# Mutating an antibody Fv against a Nostocales iron ABC transporter substrate-binding protein

The target, possibly a single domain of the full protein: MGNITFVKENQEVIAADGANLRQKALQNNIDIYKLFGKMMNCGGYGQCGCCVVEVVEGMENLSPRTDAENRLLKKKPENCRLACQTLVNGPVSVVTKP

The starting Fv: VH: QVQLQESGPGLVKPSETLSLTCTVSGGSVYSLGSLHGWIRQPPGKGLEWIGSILTTTGTAYNPSLKSRVTISVDTSKNQFSLKMNSMTAADTAVYYCARYDLRGPGGRHGGFRITLDYWGQGTLVTVSS VL: QSALTQPPSVSGAPGQRVAISCTGSSAWDYDFTYIHWYQQLPRTAPKLLIYGKDPEHSGVPDRFSGSQSGTSASLVITGLQPEDEADYFCQSPDMFDDEAVFGTGTKVTVL

Here is the predicted structure of the unmutated complex.
């Protein structure tokens, strides 16, 4: 169990191990989508890439990158993850809408 | 049927600010799930997206233009507008307003379409010293 | 600003098949699953022709179709008609960065 820190929102969320980062963000009213993603997102199926976050601390506490992330984040900084593809297993700090 | 019409000056001096307005008829600028935007086309060249607004939610801008562009909505007149500062000769183009309505299945699983369904007829803006 | 690369022109006789490619950078592009196509007749505004991979856009003749494979997409016109002479643009939204990227444009000439 550990805290997910949403840096821009200055908010901490408690998560059990294996918690889905997208679901925890949405359940806690964290705005993870930019304009186009608010209109049209894939619903967390790893198809659109609009749930991107930047991990500033705690990358070692996250599930491994998925094939979808490797494809969709190929041109993005290495510390980016897709929230819908990311399981949290310890403390982590993320930046939404990077 | 939704229709869009650009209005504004056709001539702008270098370094001045362009101000264009798009009037929406046959629909509301406040329609839920409707995105409004501006695109330009230099004579004989391709299309360049300037930016878009989802009313009351936010804006997105072309990063190469972001520092000098503002898009806004005037709900009392059912209009949305473009302001672009510091105009140069390179900004001479036909300017289009456009609108996208959500058309797929509803909600988060509704497909991946951000398309420009409705376009104004375009207005030529010339930047001349 | 990024652009999708299209051939500057293609041509064909009436009844022939022409194809217009739309290619992103040499790296994989996320957004080819969302490629849309616009037709711009002379001296008119563009109009939406093809919705991504979804062929259900009504009012478009059956001879127009879109396809995508890997890092590229194509607009195909089978049975080319004189009224198909126009400029054609692909477009892909970038959902990460909230950007709409247009292709460089292709002029179709009917011989």
């Amino acid at each position: 169990m550990g805290n997910i820190t949403f840096v821009k929102e200055n908010q901490e969320v408690i998560a059990a191990d294996g918690a889905n980062l997208r679901q925890k963000a949405l359940q806690n009213n964290i705005d993870i989508y930019k304009l186009f993603g608010k209109m049209m997102n894939c619903g967390g199926y790893g198809q659109c890439g609009c749930c991107v976050v930047e991990v500033v601390e705690g990358m070692e506490n996250l599930s491994p990158r998925t094939d979808a992330e490797n494809r969709l984040l190929k041109k993005k900084p290495e510390n980016c993850r897709l929230a819908c593809q990311t399981l949290v297993n310890g403390p982590v700090s993320v930046v939404t809408k990077p | 049927q939704v229709q869009l019409q650009e209005s504004g000056p056709g001539l702008v001096k270098p370094s001045e600010t362009l101000s264009l307005t798009c009037t929406v008829s046959g629909g509301s600028v406040y329609s839920l799930g409707s995105l409004h935007g501006w695109i330009r086309q230099p004579p004989g060249k391709g299309l360049e997206w300037i930016g878009s607004i989802l009313t009351t939610t936010g804006t997105a801008y072309n990063p190469s233009l972001k520092s000098r562009v503002t898009i806004s909505v005037d709900t009392s007149k059912n209009q949305f507008s473009l302001k672009m500062n510091s105009m140069t000769a390179a900004d001479t183009a036909v300017y289009y307003c456009a609108r996208y309505d959500l058309r797929g299945p509803g909600g988060r699983h509704g497909g991946f379409r951000i398309t420009l369904d409705y376009w104004g007829q375009g207005t030529l803006v010339t930047v001349s010293s | 600003q990024s652009a999708l690369t299209q051939p500057p022109s293609v041509s064909g006789a009436p009844g022939q098949r022409v194809a217009i490619s739309c290619t992103g950078s040499s790296a994989w592009d996320y957004d080819f699953t969302y490629i849309h196509w616009y037709q711009q007749l002379p001296r008119t505004a563009p109009k939406l022709l093809i919705y991504g991979k979804d062929p259900e856009h009504s009012g478009v003749p059956d001879r127009f179709s879109g396809s995508q494979s890997g890092t590229s997409a194509s607009l195909v016109i089978t049975g080319l008609q004189p009224e198909d002479e126009a400029d054609y643009f692909c477009q892909s939204p970038d959902m990460f960065d909230d950007e709409a990227v247009f292709g460089t444009g292709t002029k179709v000439t009917v011989l």

The site includes a helical stretch of the target from Leu35 to Met40, the loop that follows through Cys50, and a lysine-rich segment from Arg71 to Lys76. At the start, VH lies mainly against Leu35, Phe36 and Met39, while CDR-L3 reaches from Phe36 across to Lys76.

All structures here are computed, and every effect on binding comes from calculation rather than experiment. Numbering runs sequentially along each chain. Binder residues carry VH or VL, and unprefixed residues belong to the target. Each variant is made from, and compared with, the best design so far, called the parent.

## VL Phe96→Val

VL Phe96, in CDR-L3, packs against Gly49, Val52, Leu72, Leu73 and Lys76, and its backbone hydrogen-bonds to Lys34. Relative to the parent, the valine variant is predicted to bind better, and it is carried forward.

Valine keeps only the Gly49 and Lys76 contacts, while VL Phe32 gains Gln47. The smaller side chain may let neighboring loops settle, though the contacts alone do not explain the gain.

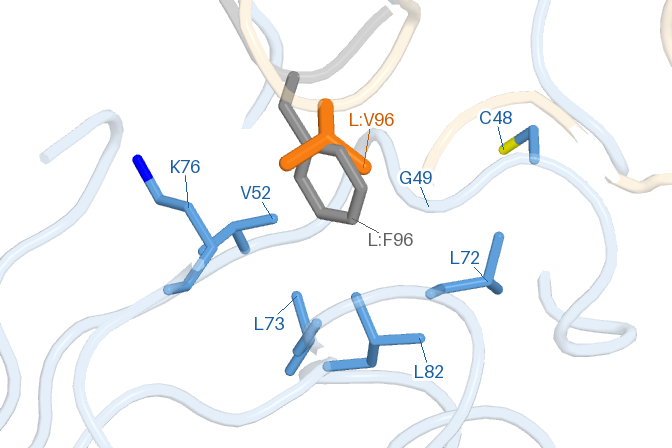
VL Phe96→Val near Gly49, Leu72 and Lys76, with the old side chain gray, the new one orange and target residues blue. Dashes in these pictures mark polar contacts in a single prediction; some don't hold up in repeat predictions, and the text doesn't count them.

## VH Thr59→Trp, VH Leu102→Met and VL Asp98→Leu

VH Thr59 (CDR-H2) grazes Leu35, and VH Leu102 (CDR-H3) grazes Met39 and Met40. VL Asp98 (CDR-L3) lies against Lys34, Leu35 and Phe36 and hydrogen-bonds to the backbone of the latter two. These mutations are expected to weaken binding greatly, so the parent stays.

The complex can no longer be modelled with confidence. Leucine cannot make the aspartate's hydrogen bonds, a plausible cause, although the three mutations are not separated here.

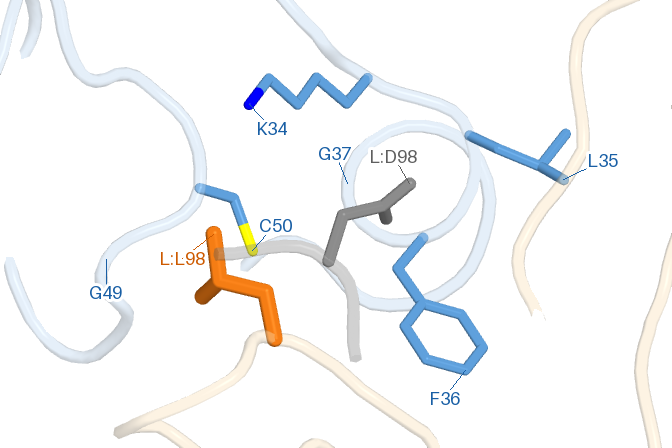
VL Asp98→Leu beside Lys34, Leu35 and Phe36.

## VL Asp98→Pro

This time only VL Asp98, with its hydrogen bonds to Leu35 and Phe36, is replaced. The model estimates that proline sharply diminishes binding, and it is dropped.

Again no reliable arrangement emerges. A carboxylate suits the exposed backbone NH groups at the start of a helix. Proline offers them no side-chain partner and may also distort CDR-L3.

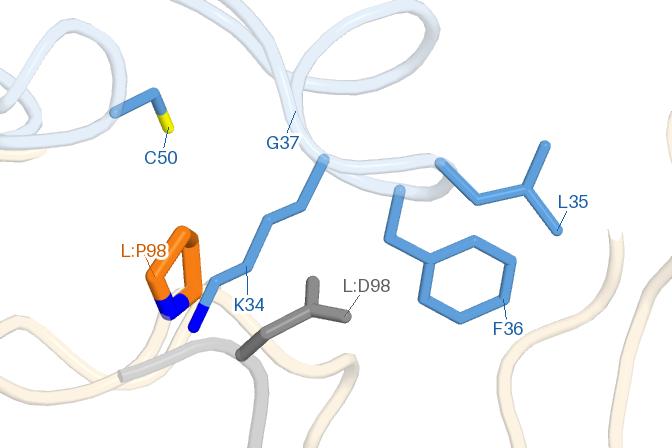
VL Asp98→Pro with the target's Lys34 through Gly37.

## VL Phe32→Leu and VL Glu99→Ile

VL Phe32, in CDR-L1, rests on Met40, Asn41, Cys42, Gln47 and Cys48, whereas VL Glu99 only brushes Phe36. Predicted affinity decreases with this pair, and the parent is retained.

The Fv shifts, leaving VL Leu32 just within reach of Gly46, Gln47 and Arg71. VH Ile114 loses Phe36 and VL Tyr30 loses Leu72. VL Ile99 remains marginal, so the likelier cause is that leucine cannot cover the target loop as a flat ring does.

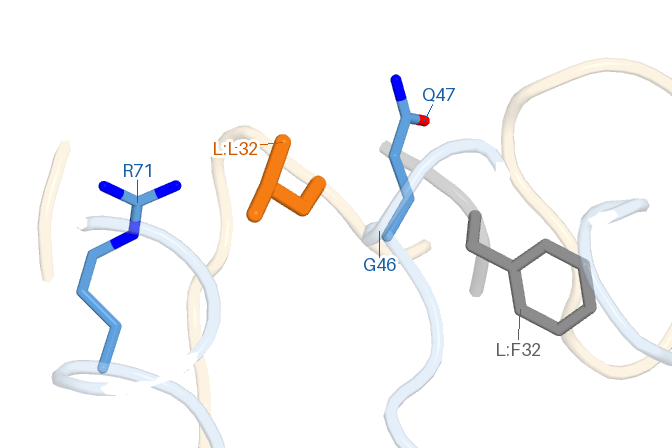
VL Phe32→Leu near Gly46, Gln47 and Arg71, with the old binder overlaid on the new pose.

## VH Ala60→Gly, VL Ser26→Asn and VL Asp98→Glu

VH Ala60 touches Leu35, VL Ser26 touches Lys74, and VL Asp98 holds the start of the helix. Taken together, these mutations appear to disfavor binding in the model, and none is kept.

VL Glu98 preserves the backbone hydrogen bonds, but VH Gly60 and VL Asn26 make only glancing contact, and VL Tyr30 loses Leu72. The cost may lie in these small packing losses or in fitting the longer acid.

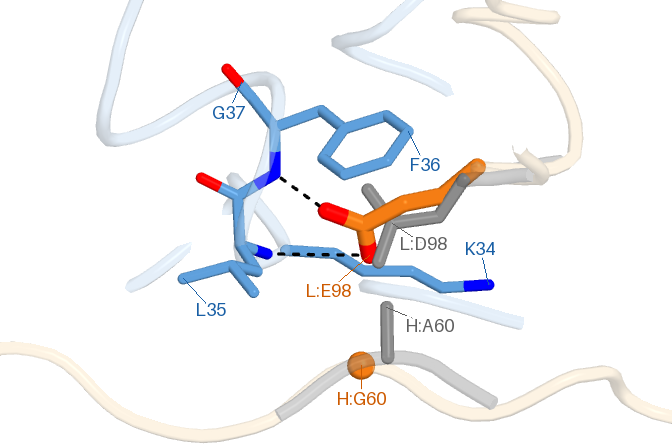
VL Asp98→Glu and VH Ala60→Gly around Lys34, Leu35 and Phe36.

## VH Leu102→Met

VH Leu102 sits at the fringe of Met39 and Met40. With methionine alone, the variant is predicted to bind about as well as the parent, which stays.

Methionine does pack against Met39, but exchanging similar hydrophobic groups at an edge seems to matter little. This mutation is therefore an unlikely cause of the earlier triple variant's large predicted loss.

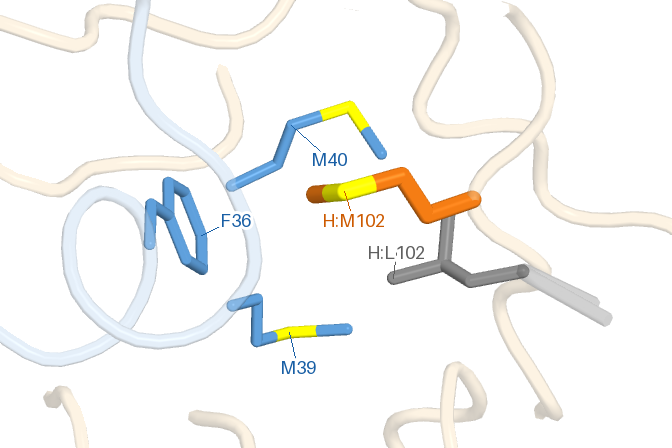
VH Leu102→Met beside Phe36, Met39 and Met40.

## VH Thr59→Ser, VH Ile114→Ala and VL Phe32→Tyr

VH Thr59 skims Leu35, VH Ile114 (CDR-H3) packs against Phe36 and Met40, and VL Phe32 covers Met40 through Cys42, Gln47 and Cys48. The prediction is that this set strengthens binding, making it the new parent.

VL Tyr32 keeps the ring's packing and adds hydrogen bonds to the backbone of Met40, Asn41 and Cys42. VH Ser59 and VH Ala114 have little contact. Elsewhere, VH His109 gains Tyr45, VL Pro93 gains Met40 and VL Met95 gains Cys48, while VL Tyr30 and VL Asp98 lose some packing. A hydroxyl that satisfies loop backbone is an attractive explanation, but it is not isolated.

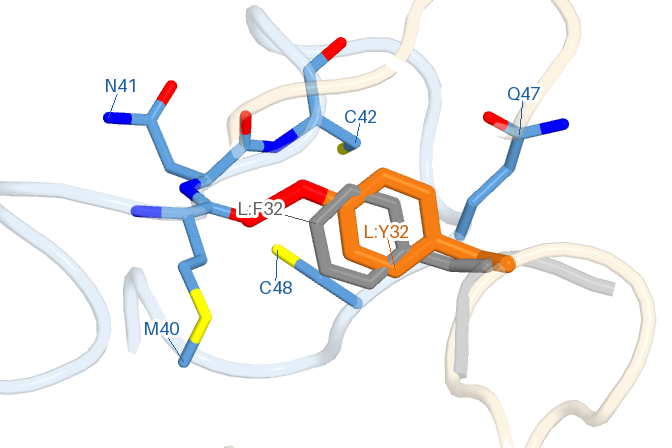
VL Phe32→Tyr with Met40, Asn41, Cys42, Gln47 and Cys48.

## VL Tyr32→Leu and VL Pro93→Trp

VL Tyr32 hydrogen-bonds to the target loop, and VL Pro93, in CDR-L3, touches Met40. The model estimates that this pair diminishes binding substantially, and it is discarded.

VL Leu32 ends up against Arg71 and Leu72, with the tyrosine's hydrogen bonds gone. VL Trp93 reaches Phe36 and Met40, and CDR-H3 rearranges its contacts. Leucine again leaves the loop uncovered, which probably contributes, although tryptophan's bulk may too.

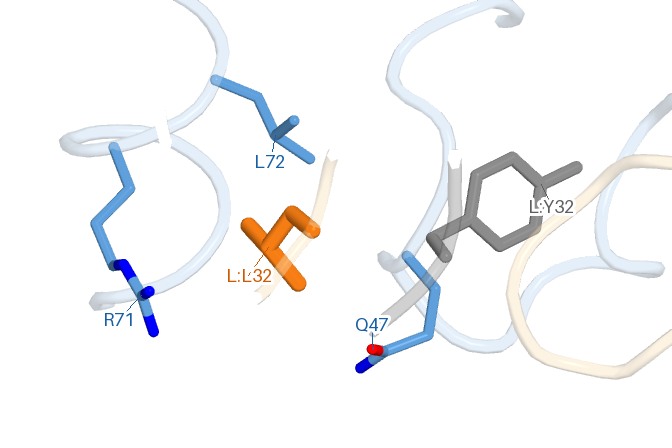
VL Tyr32→Leu near Gln47, Arg71 and Leu72, with the old binder overlaid on the new pose.

## VH Gly58→Phe and VH Tyr100→Asp

VH Gly58 (CDR-H2) lightly touches Leu35, and VH Tyr100 (CDR-H3) lightly touches Phe36. Computed affinity falls after these mutations, so the parent stands.

VH Phe58 takes over the Lys38 contact from VH Thr57, VH Asp100 has no stable target partner, and VH His109 loses Tyr45. A charge near a hydrophobic patch could be costly, as could losing a glycine that helps the loop turn.

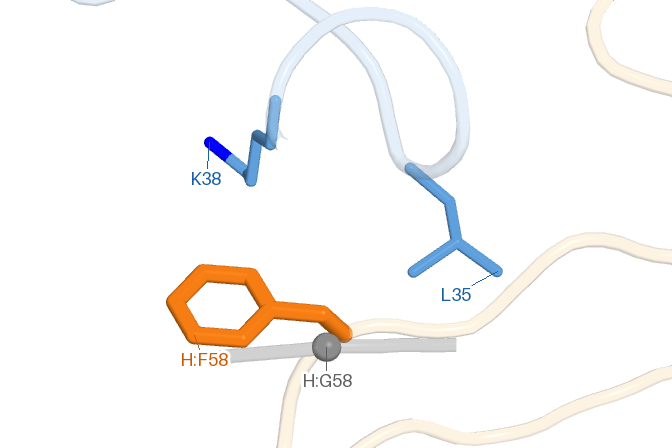
VH Gly58→Phe beside Leu35 and Lys38.

## VL Pro93→Phe and VL Met95→Leu

VL Pro93 contacts Met40, while VL Met95 sits among Phe36, Met40, Cys48 and Cys50. As a pair, these CDR-L3 mutations appear to favor binding in the model, and both enter the parent.

VL Phe93 spans Phe36 and Met40, and VL Leu95 keeps the methionine's partners. VH Ser52 gains Phe36 and VH Phe112 gains Met39, although VH Leu35 loses Met39 and VL Tyr32 packs less on Asn41. Fuller hydrophobic packing around Phe36 is the likely benefit, with neither mutation tested alone.

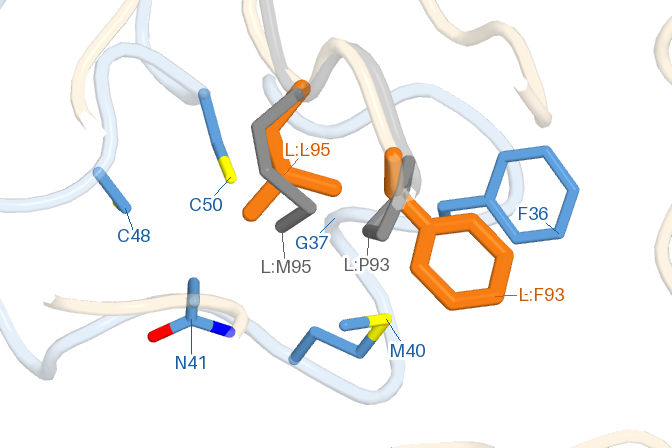
VL Met95→Leu and VL Pro93→Phe among Phe36, Met40, Cys48 and Cys50.

## VH Ile53→Pro, VH Gly110→Ser and VL Val96→Ile

VH Ile53 (CDR-H2) grazes Leu35, VH Gly110 (CDR-H3) shares a backbone hydrogen bond with Cys42, and VL Val96 touches Gly49 and Lys76. This variant is predicted to bind far worse than the parent and is set aside.

Neither VH Pro53 nor VH Ser110 holds a target contact, and VL Ile96 trades Lys76 for Leu72. VH Gly111 loses its backbone bond to Asn41, and other VH packing is reshuffled. CDR-H3 may need glycine to pair with the target backbone, though proline could also disturb CDR-H2.

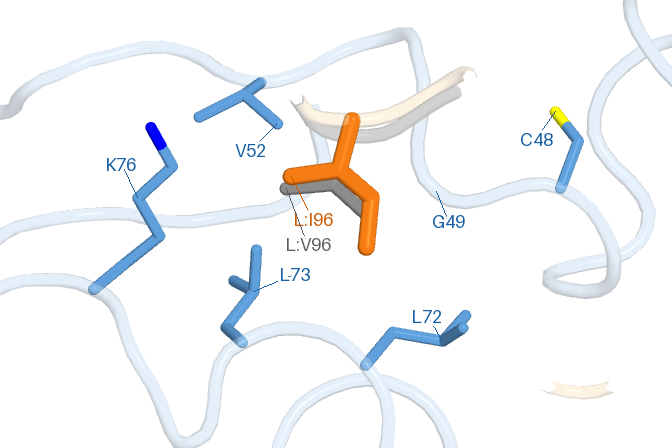
VL Val96→Ile near Gly49, Leu72 and Lys76.

## VL Tyr32→Phe, VL Phe93→Tyr and VL Leu95→Tyr

VL Tyr32 bonds to the loop backbone, and VL Phe93 and VL Leu95 both cover Phe36 and Met40. These mutations are expected to weaken binding, so the parent is unchanged.

The new tyrosines keep their predecessors' partners, and VH Ala114 gains Met40. VL Phe32, however, loses the hydrogen bonds and the Met40 contact. This supports a role for the hydroxyl at VL 32, though adding polar groups to the hydrophobic patch may also cost something.

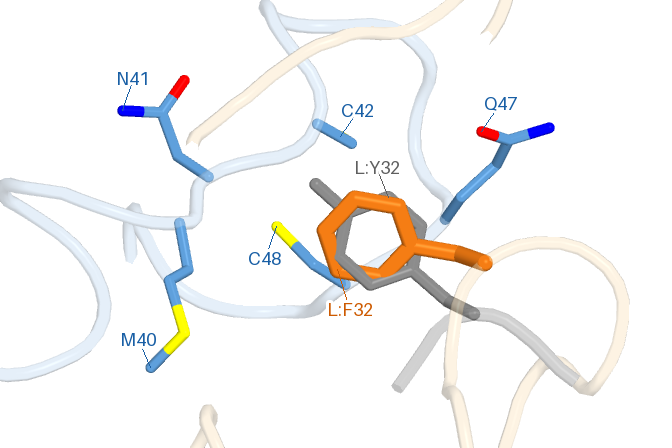
VL Tyr32→Phe with Met40 through Cys42, Gln47 and Cys48.

## VH Ser59→Lys and VL Glu99→Leu

VH Ser59 and VL Glu99 sit at the margins of Leu35 and Phe36, respectively. The model estimates that the pair leaves binding about the same, and it is not adopted.

Both replacements remain peripheral, which probably explains why the charge changes matter so little. New contacts from VH Leu54 to Lys38 and VH Tyr100 to Phe36 bring no clear benefit.

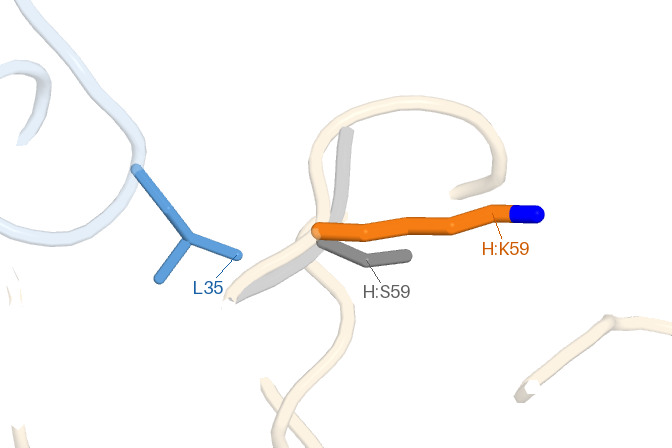
VH Ser59→Lys beside Leu35.

## VH Ser52→Gly

VH Ser52, in CDR-H2, packs against Phe36. Predicted affinity drops steeply with glycine, so serine stays.

Glycine merely grazes Leu35, which VH Thr57 now contacts. VL Ala100 loses Phe36, and VH Gly111 loses its bond to Asn41. Removing even this small side chain may leave a gap and loosen the loop, with effects that spread across the interface.

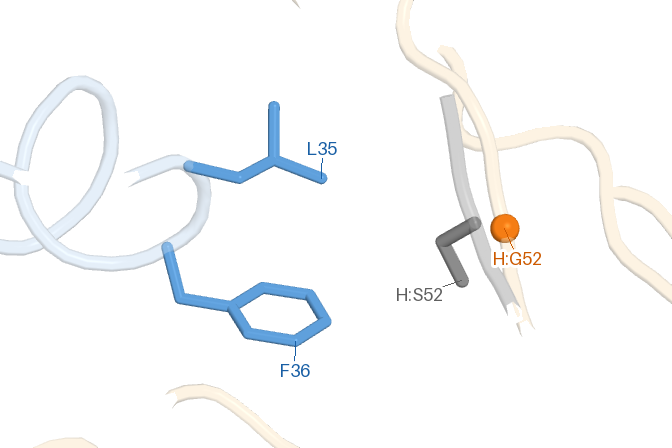
VH Ser52→Gly next to Leu35 and Phe36.

## VH Ser59→Phe

VH Ser59 has only a faint contact with Leu35. On its own, phenylalanine appears binding-neutral in the model, and the parent is kept.

The ring touches Leu35 no more than serine does, suggesting that it points away from the interface. That tolerance for bulk also makes VL Asp98→Leu a stronger suspect than VH Thr59→Trp in the earlier triple variant.

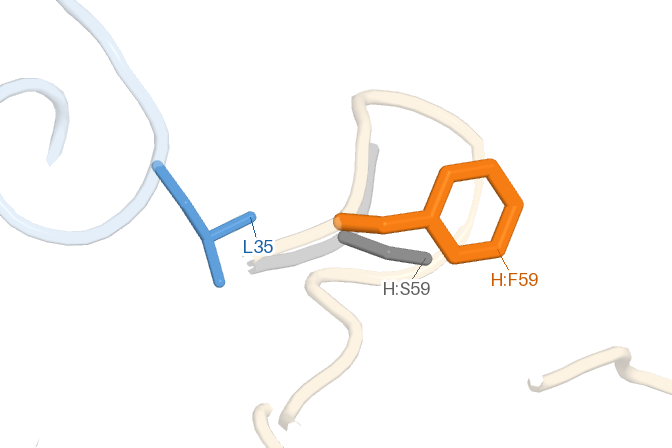
VH Ser59→Phe beside Leu35.

## VH Ser59→Asn and VH Phe112→Tyr

VH Ser59 skims Leu35, while VH Phe112 (CDR-H3) packs against Met39 and shares a backbone hydrogen bond with it. This variant is predicted to bind much like the parent, which remains in place.

The contacts are unchanged. Tyrosine supplies the same ring and backbone, and its hydroxyl apparently finds no target partner.

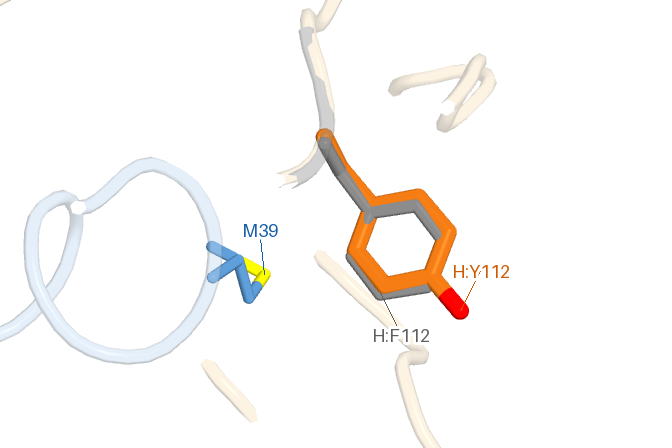
VH Phe112→Tyr against Met39.

## The resulting design

The best design carries VH Thr59→Ser and Ile114→Ala, with VL Phe32→Tyr, Pro93→Phe, Met95→Leu and Phe96→Val. It is predicted to bind far better than the starting Fv, and its interface is modelled with confidence.

Its sequence: VH: QVQLQESGPGLVKPSETLSLTCTVSGGSVYSLGSLHGWIRQPPGKGLEWIGSILTTTGSAYNPSLKSRVTISVDTSKNQFSLKMNSMTAADTAVYYCARYDLRGPGGRHGGFRATLDYWGQGTLVTVSS VL: QSALTQPPSVSGAPGQRVAISCTGSSAWDYDYTYIHWYQQLPRTAPKLLIYGKDPEHSGVPDRFSGSQSGTSASLVITGLQPEDEADYFCQSFDLVDDEAVFGTGTKVTVL

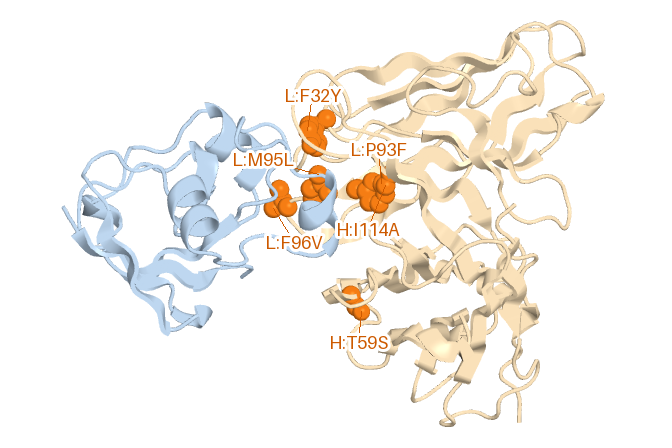
The whole final complex, with the target pale blue, the binder pale orange and side chains that differ from the start as orange spheres.

## What this target wants from a binder

The predictions favor close hydrophobic packing around Leu35, Phe36, Met39 and Met40. VL Phe93 and VL Leu95 cover Phe36 and Met40, VH Leu54 covers Leu35 and Met39, and VH Ser52 provides a small but apparently important contact with Phe36.

They also favor polar partners for exposed target backbone: aspartate at VL 98 for the start of the helix, tyrosine at VL 32 for Met40 through Cys42, and glycines at VH 110 and 111 for backbone pairing with that loop. Valine is preferred to phenylalanine at VL 96. At the basic edge, VL Asp29 and VL Asp97 form modelled salt bridges with Arg71 and Lys76, though neither is tested by mutation.

The predictions argue against proline at VL 98 and glycine at VH 52. Less directly, because they appear only in combinations, they argue against leucine at VL 32 or 98 and serine at VH 110. The substitutions tried at VH 59, 102 and 112 and at VL 99 offer little predicted gain.